The target is a HicB family antitoxin from a type II toxin-antitoxin system of Photobacterium kishitanii, and the starting design is an antibody Fv.

Target sequence: MKYLYPVAIELGDEKTAYGVCFPDLDGCFTAGDTYDEALINAPDAIDMYLEDLADNGKTPPIPTKIEAHINDPEYVVFLWSIIEIDVSPYMGGQ

Starting design: VH: QVQLVQSGAEVKKPGSSVKVSCKASGYAFLLQGINWVRQAPGQGLEWIGQIIPMYDTTNYNAKFQGRVTITVDKSTTTAYMELSSLRSEDTAVYFCAGSVGGVRTFGLGYWGQGTTVTVSS VL: DIQMTQSPSSLSASVGDRVTITCKASQDIYKRLAWYQQKPGKAPKFLIYYAYRLGWGVPDRFSGSGSGTDFTLTISSLQPEDFATYFCQQGDDYPFTFGQGTKLEIK

Every structure and outcome here comes from a structural model, so the effects are plausible predictions that no measurement has verified. Residues are numbered sequentially along each chain, not by an antibody scheme.

The heavy chain lies along the target's strands and loops. CDR-H1 makes backbone hydrogen bonds with target K15 and A17, CDR-H2 rests on E74 and F78, and CDR-H3 reaches G27, M48 and D52. The light chain faces a target helix, where its basic and aromatic side chains meet M48, E51, D52, D55 and N56.

## Round 1: CDR-H1 and CDR-L1

Heavy-chain L30 grazes target E10, while light-chain K31 forms salt bridges with E51 and D55. Would a variant with L30->N and K31->R be a stronger or a weaker candidate for binding the target?

Result: Weaker, the model suggests, and the starting design remains the running best. The variant has no reliable pose, so its contacts are unknown. Arginine keeps the positive charge, but its larger head may fit less well, or the asparagine may be responsible.

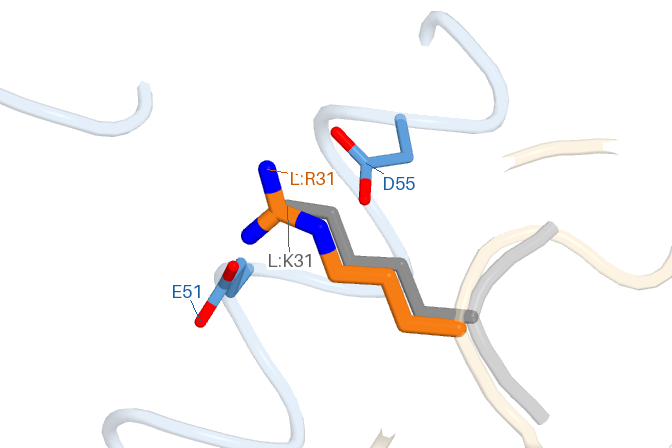
Light-chain K31->R near target E51 and D55, overlaid on the earlier pose, with the old side chain gray, the new one orange and target residues blue. Throughout, dashed lines are the polar contacts of just the one model drawn; the description keeps to bonds found in a majority of the models.

## Round 2: CDR-L1 and CDR-L2

Light-chain R32 pairs with target D52. Light-chain Y50 lies against E51 and D52 and hydrogen bonds to the D52 backbone. If a variant with R32->Y and Y50->A were built, would it beat the running best at binding?

Result: Probably not; it is predicted to fall far short. The model cannot place it with confidence. Removing both a positive charge and a broad ring probably weakens the hold on the acidic helix.

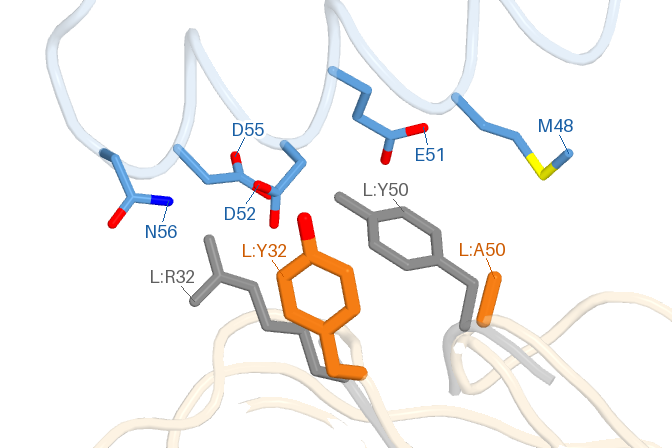
Light-chain R32->Y and Y50->A near target E51, D52 and D55, overlaid on the earlier pose.

## Round 3: CDR-L2

Light-chain Y52 rests on target E51 and hydrogen bonds to it. Is predicted binding worse or better with Y52->F?

Result: Worse, and no dependable pose emerges. Phenylalanine lacks only the hydroxyl, so a wholly nonpolar ring may be a poor neighbour for the glutamate.

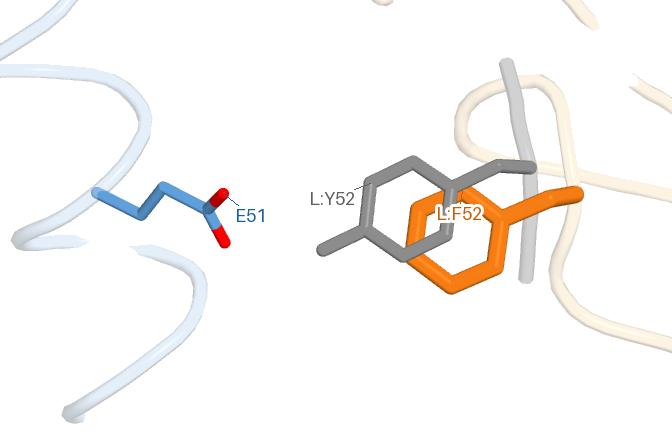
Light-chain Y52->F beside target E51.

## Round 4: CDR-H1 and CDR-L1

Heavy-chain A28 lightly touches target A17, Y18, G19 and A31, and light-chain K31 bridges E51 and D55. Would A28->S with K31->F make a stronger or a weaker candidate?

Result: Weaker, by prediction, with an uncertain pose. Phenylalanine cannot form the lysine's salt bridges, a plausible cost, though the serine may also contribute.

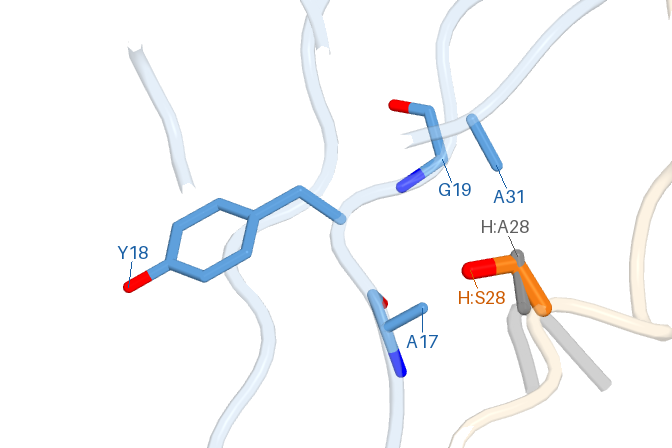
Heavy-chain A28->S near target A17, Y18, G19 and A31, overlaid on the earlier pose.

## Round 5: CDR-H3

Heavy-chain S99 only brushes target F29. Would the S99->N variant be expected to outdo the running best?

Result: Most likely, yes, and it becomes the running best. N99 sits against F29, and the rest of the loop changes its contacts. Heavy-chain G102 gains a backbone hydrogen bond with F29, V103 meets Y49 and F106 meets M48, while R104 leaves D52 and T105 leaves M48. The longer side chain probably both reaches F29 and helps reseat the loop.

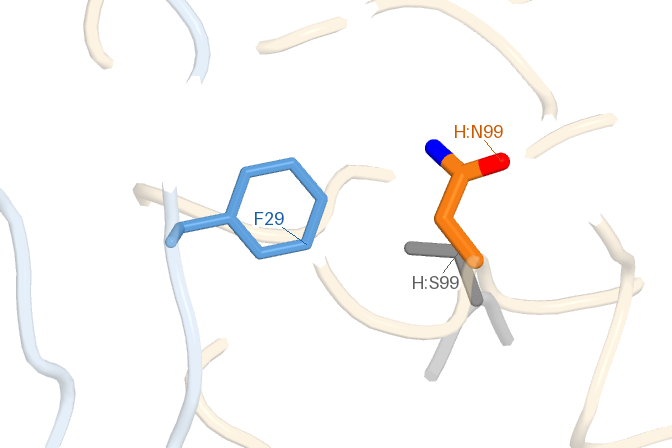
Heavy-chain S99->N beside target F29.

## Round 6: CDR-H1

Heavy-chain L31 lies on the target strand at G19, V20 and C21. Does L31->V make modelled binding worse or better?

Result: Better, so the substitution is kept. V31 gives up V20, retains G19 and C21, and adds F29 and F78. Nearby, heavy-chain A28 settles on A17 and L30 on F78. The shorter, branched side chain may let the loop sit closer to this hydrophobic patch.

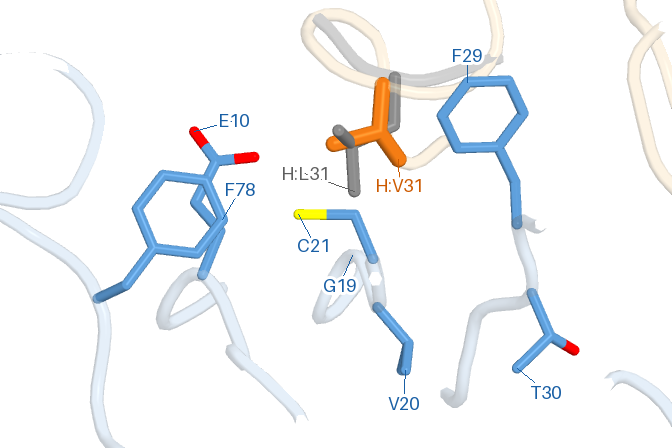
Heavy-chain L31->V among target G19, V20, C21, F29 and F78.

## Round 7: CDR-H1 and CDR-H3

Heavy-chain L30 now contacts target E10 and F78, while heavy-chain V100 has no consistent partner. Would L30->R with V100->P give a stronger or a weaker candidate?

Result: Stronger, the prediction says, and both are carried forward. R30 lies against E10 and forms a salt bridge with it, though the F78 contact goes and heavy-chain V31 loses C21. P100 just grazes F29 and T30. Charge pairing and a stiffer CDR-H3 could each help; their shares cannot be separated.

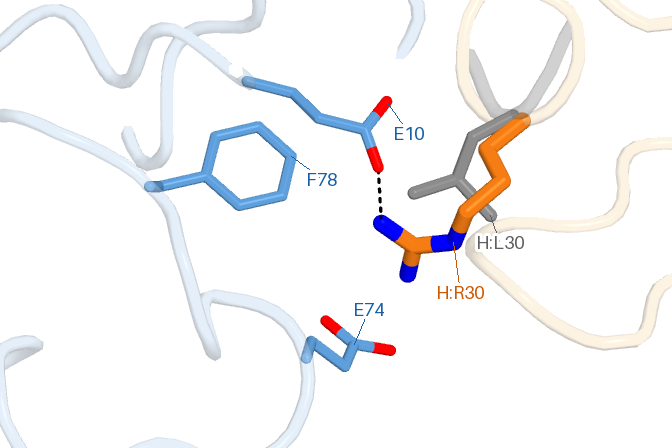
Heavy-chain L30->R near target E10, E74 and F78.

## Round 8: CDR-H1 and CDR-H3

Heavy-chain G26 makes a backbone hydrogen bond with target K15, and heavy-chain F106 rests on M48 and D52. Would a variant with G26->H and F106->Y beat the running best?

Result: Probably not; they are predicted to be about even, and neither substitution is kept. H26 preserves the backbone bond, which needs no particular side chain. Y106 holds M48 but not D52. Light-chain K31 gains contact with D55 and light-chain Y50 bonds to the D52 backbone, while heavy-chain Y55 leaves E74. These shifts may cancel.

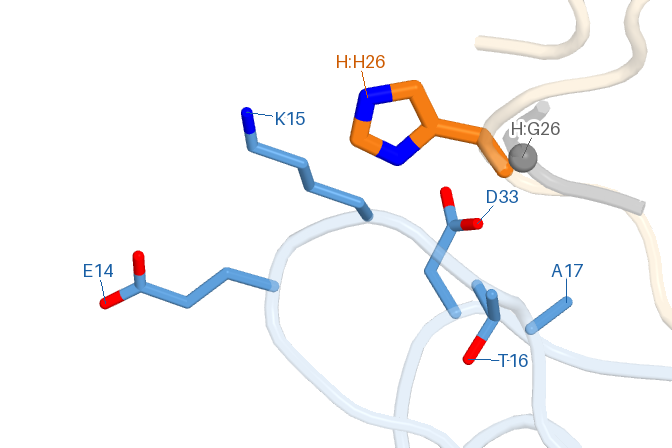
Heavy-chain G26->H near target K15, T16 and A17.

## Round 9: CDR-H1 and CDR-H3

Heavy-chain V31 touches target G19, F29 and F78, and heavy-chain R104 lies on F29. Is binding expected to be worse or better with V31->P and R104->T?

Result: Much worse. P31 touches C21 and F29, and T104 still reaches F29. Heavy-chain R30 gains a bond to the E74 backbone, but A28 loses A17, and both M54 and Y55 lose E74. Proline may distort CDR-H1 and unsettle its neighbours, although removing a positive charge against this acidic target could also matter.

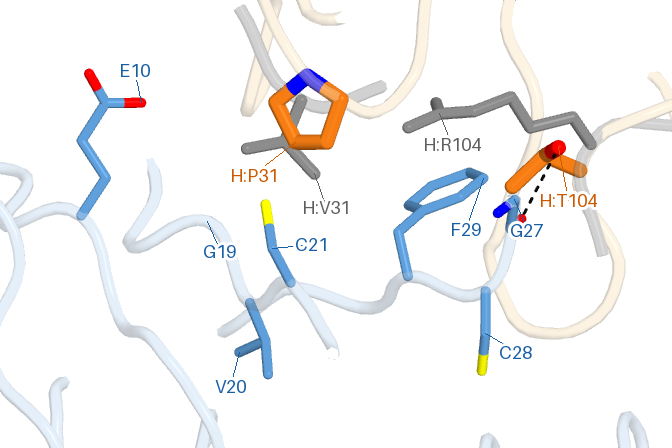
Heavy-chain V31->P and R104->T near target G19, C21, G27 and F29.

## Round 10: CDR-H1 and CDR-L2

Heavy-chain R30 pairs with target E10. Light-chain Y50 covers E51 and D52 and hydrogen bonds to D55. Would R30->M with Y50->L yield a stronger or a weaker candidate?

Result: Far weaker, as modelled. M30 still touches E10 but cannot form the salt bridge, and L50 contacts M48 instead of the acidic residues. Heavy-chain M54 also loses E74, and light-chain R32 its bond to N56. Both substitutions replace a polar partner for a carboxylate with a nonpolar one, which likely explains the drop.

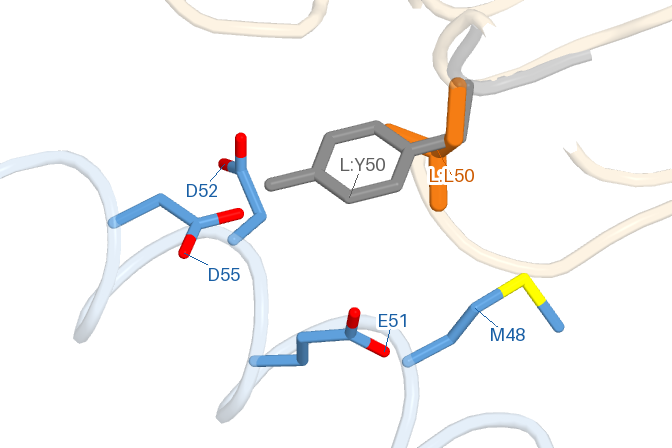
Light-chain Y50->L near target M48, E51, D52 and D55.

## Round 11: CDR-H2 and CDR-H3

Heavy-chain Y55 leans on target E74, and heavy-chain V103 on Y49. If built, would a variant with Y55->H and V103->P bind better than the running best?

Result: The model says it most likely would, and it takes over as the running best. H55 hydrogen bonds to E74, and P103 touches both M48 and Y49. Light-chain K31 gains contact with D55 and light-chain Y50 a bond to D52, while light-chain R32 loses its bond to N56. Histidine can donate a hydrogen bond to glutamate, and proline offers a rigid nonpolar surface, so either or both may help.

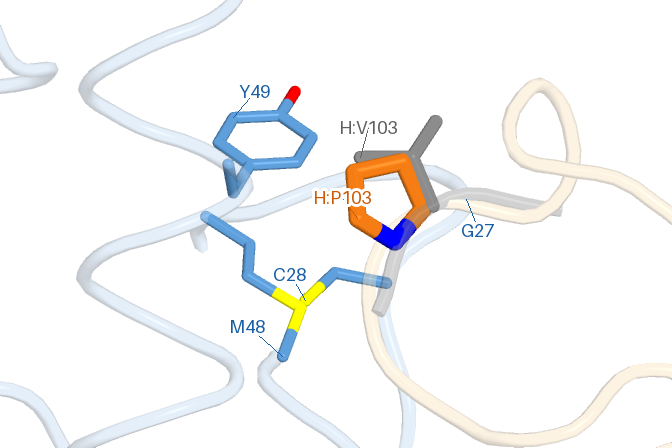
Heavy-chain V103->P near target M48 and Y49.

## Round 12: CDR-L2

Light-chain Y52 hydrogen bonds to target E51. Is computed binding worse or better with Y52->N?

Result: Neither; it is about unchanged, and the tyrosine stays. N52 makes no lasting contact, and the light chain also loses the packing of K31 on D55 and Y49 on M48, and the bond from Y50 to D52. The contacts do not explain the tie. The E51 bond appears dispensable here, so phenylalanine's showing in round 3 may reflect its nonpolar character or that earlier design's different interface.

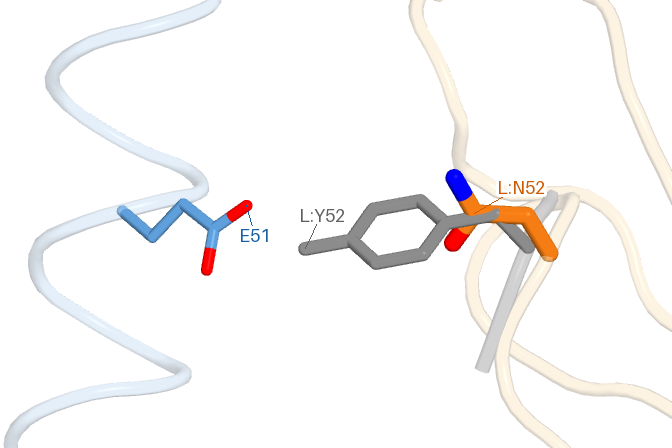
Light-chain Y52->N near target E51.

## Round 13: CDR-H1 and CDR-H3

Heavy-chain Y27 makes a backbone hydrogen bond with target A17, and heavy-chain G101 skims F29, T30 and M48. Would Y27->R with G101->V be a stronger or a weaker candidate?

Result: Much weaker, according to the model. R27 loses the backbone bond and only brushes T16 and A17. V101 presses on T30 and heavy-chain R104 gains contact with G27, while light-chain Y50 loses its bond to D52. The tyrosine may support the shape of CDR-H1, and valine may crowd a spot suited to glycine.

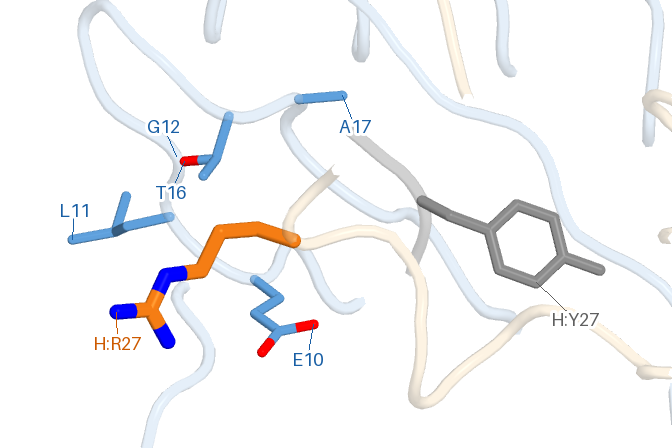
Heavy-chain Y27->R near target T16 and A17, with the old binder overlaid on the new pose.

## Round 14: CDR-L1 and CDR-L2

Light-chain R32 forms a salt bridge with target D52. Light-chain Y50 lies on E51 and D52 and bonds to D52 and D55. Would a variant with R32->W and Y50->W outperform the running best?

Result: Probably not; it is expected to trail by a wide margin. W32 touches and hydrogen bonds to D52 but carries no charge, and W50 contacts M48 instead of the acidic residues. Light-chain Y30 picks up D55, but heavy-chain R104 loses G27 and F29, and heavy-chain F106 loses D52. The bulky rings probably break up the polar network and displace CDR-H3.

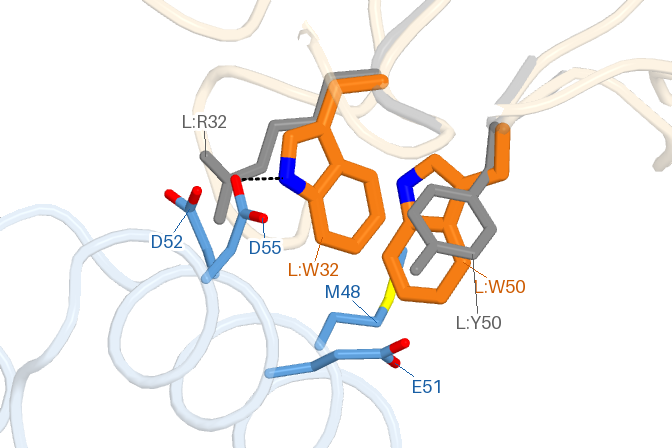
Light-chain R32->W and Y50->W near target M48, E51, D52 and D55, with the old binder overlaid on the new pose.

## Round 15: CDR-H2 and CDR-H3

Heavy-chain M54 nestles among target C21, E74, Y75 and F78, and heavy-chain F106 rests on M48 and D52. Is predicted binding worse or better with M54->F and F106->Y?

Result: Worse. F54 keeps the same partners, while Y106 touches M48 and bonds to its backbone but leaves D52. Heavy-chain V31 loses F29, and light-chain Y50 its bond to D52. Since F106->Y was part of an even result in round 8, the rigid ring at position 54 is the likelier cause, though it is not tested alone.

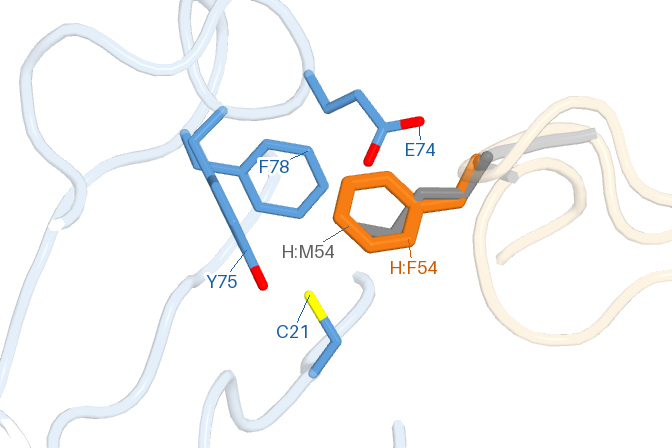
Heavy-chain M54->F among target C21, E74, Y75 and F78.

## The final design

The best design overall comes from round 11. It carries heavy-chain L30->R, L31->V, Y55->H, S99->N, V100->P and V103->P, with the light chain unchanged. It is predicted to bind far better than the start, with a confidently modelled interface.

Final design: VH: QVQLVQSGAEVKKPGSSVKVSCKASGYAFRVQGINWVRQAPGQGLEWIGQIIPMHDTTNYNAKFQGRVTITVDKSTTTAYMELSSLRSEDTAVYFCAGNPGGPRTFGLGYWGQGTTVTVSS VL: DIQMTQSPSSLSASVGDRVTITCKASQDIYKRLAWYQQKPGKAPKFLIYYAYRLGWGVPDRFSGSGSGTDFTLTISSLQPEDFATYFCQQGDDYPFTFGQGTKLEIK

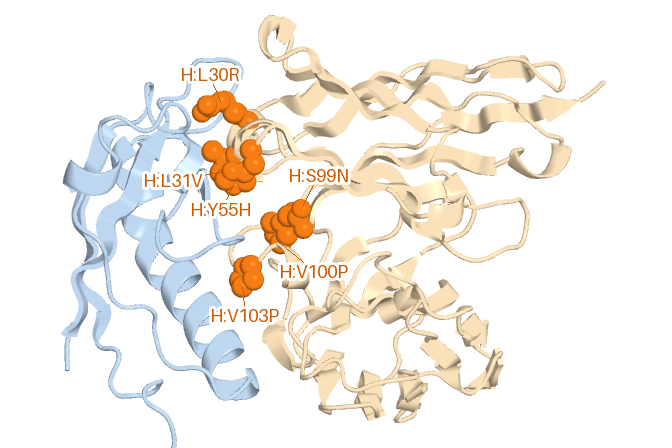
The whole final complex, with the target pale blue, the binder pale orange and the side chains that differ from the start as orange spheres.

## What does this target want from a binder?

The predictions favor compact packing around target F29 and F78, with valine at heavy-chain 31 and asparagine at 99, the two gains tested singly. Flexible heavy-chain M54 fills the neighbouring patch, and heavy-chain P103 and F106 cover target M48. Backbone hydrogen bonds from heavy-chain G26, Y27, G102 and R104 hold target K15, A17, F29 and G27, respectively.

On the target's acidic residues, the predictions favor positive charges and hydrogen bond donors. Heavy-chain R30 meets E10 and H55 meets E74, while light-chain K31, R32, Y50 and R53 engage E51, D52 and D55. Light-chain 52 accepts tyrosine or asparagine.

They disfavor nonpolar replacements facing these carboxylates, and every variant that replaces light-chain Y50 fares far worse. Proline at heavy-chain 31, arginine at 27, valine at 101 and phenylalanine at 54 also look risky. Apart from light-chain Y52->F, these warnings rest on paired substitutions, so the blame at any one position remains an inference.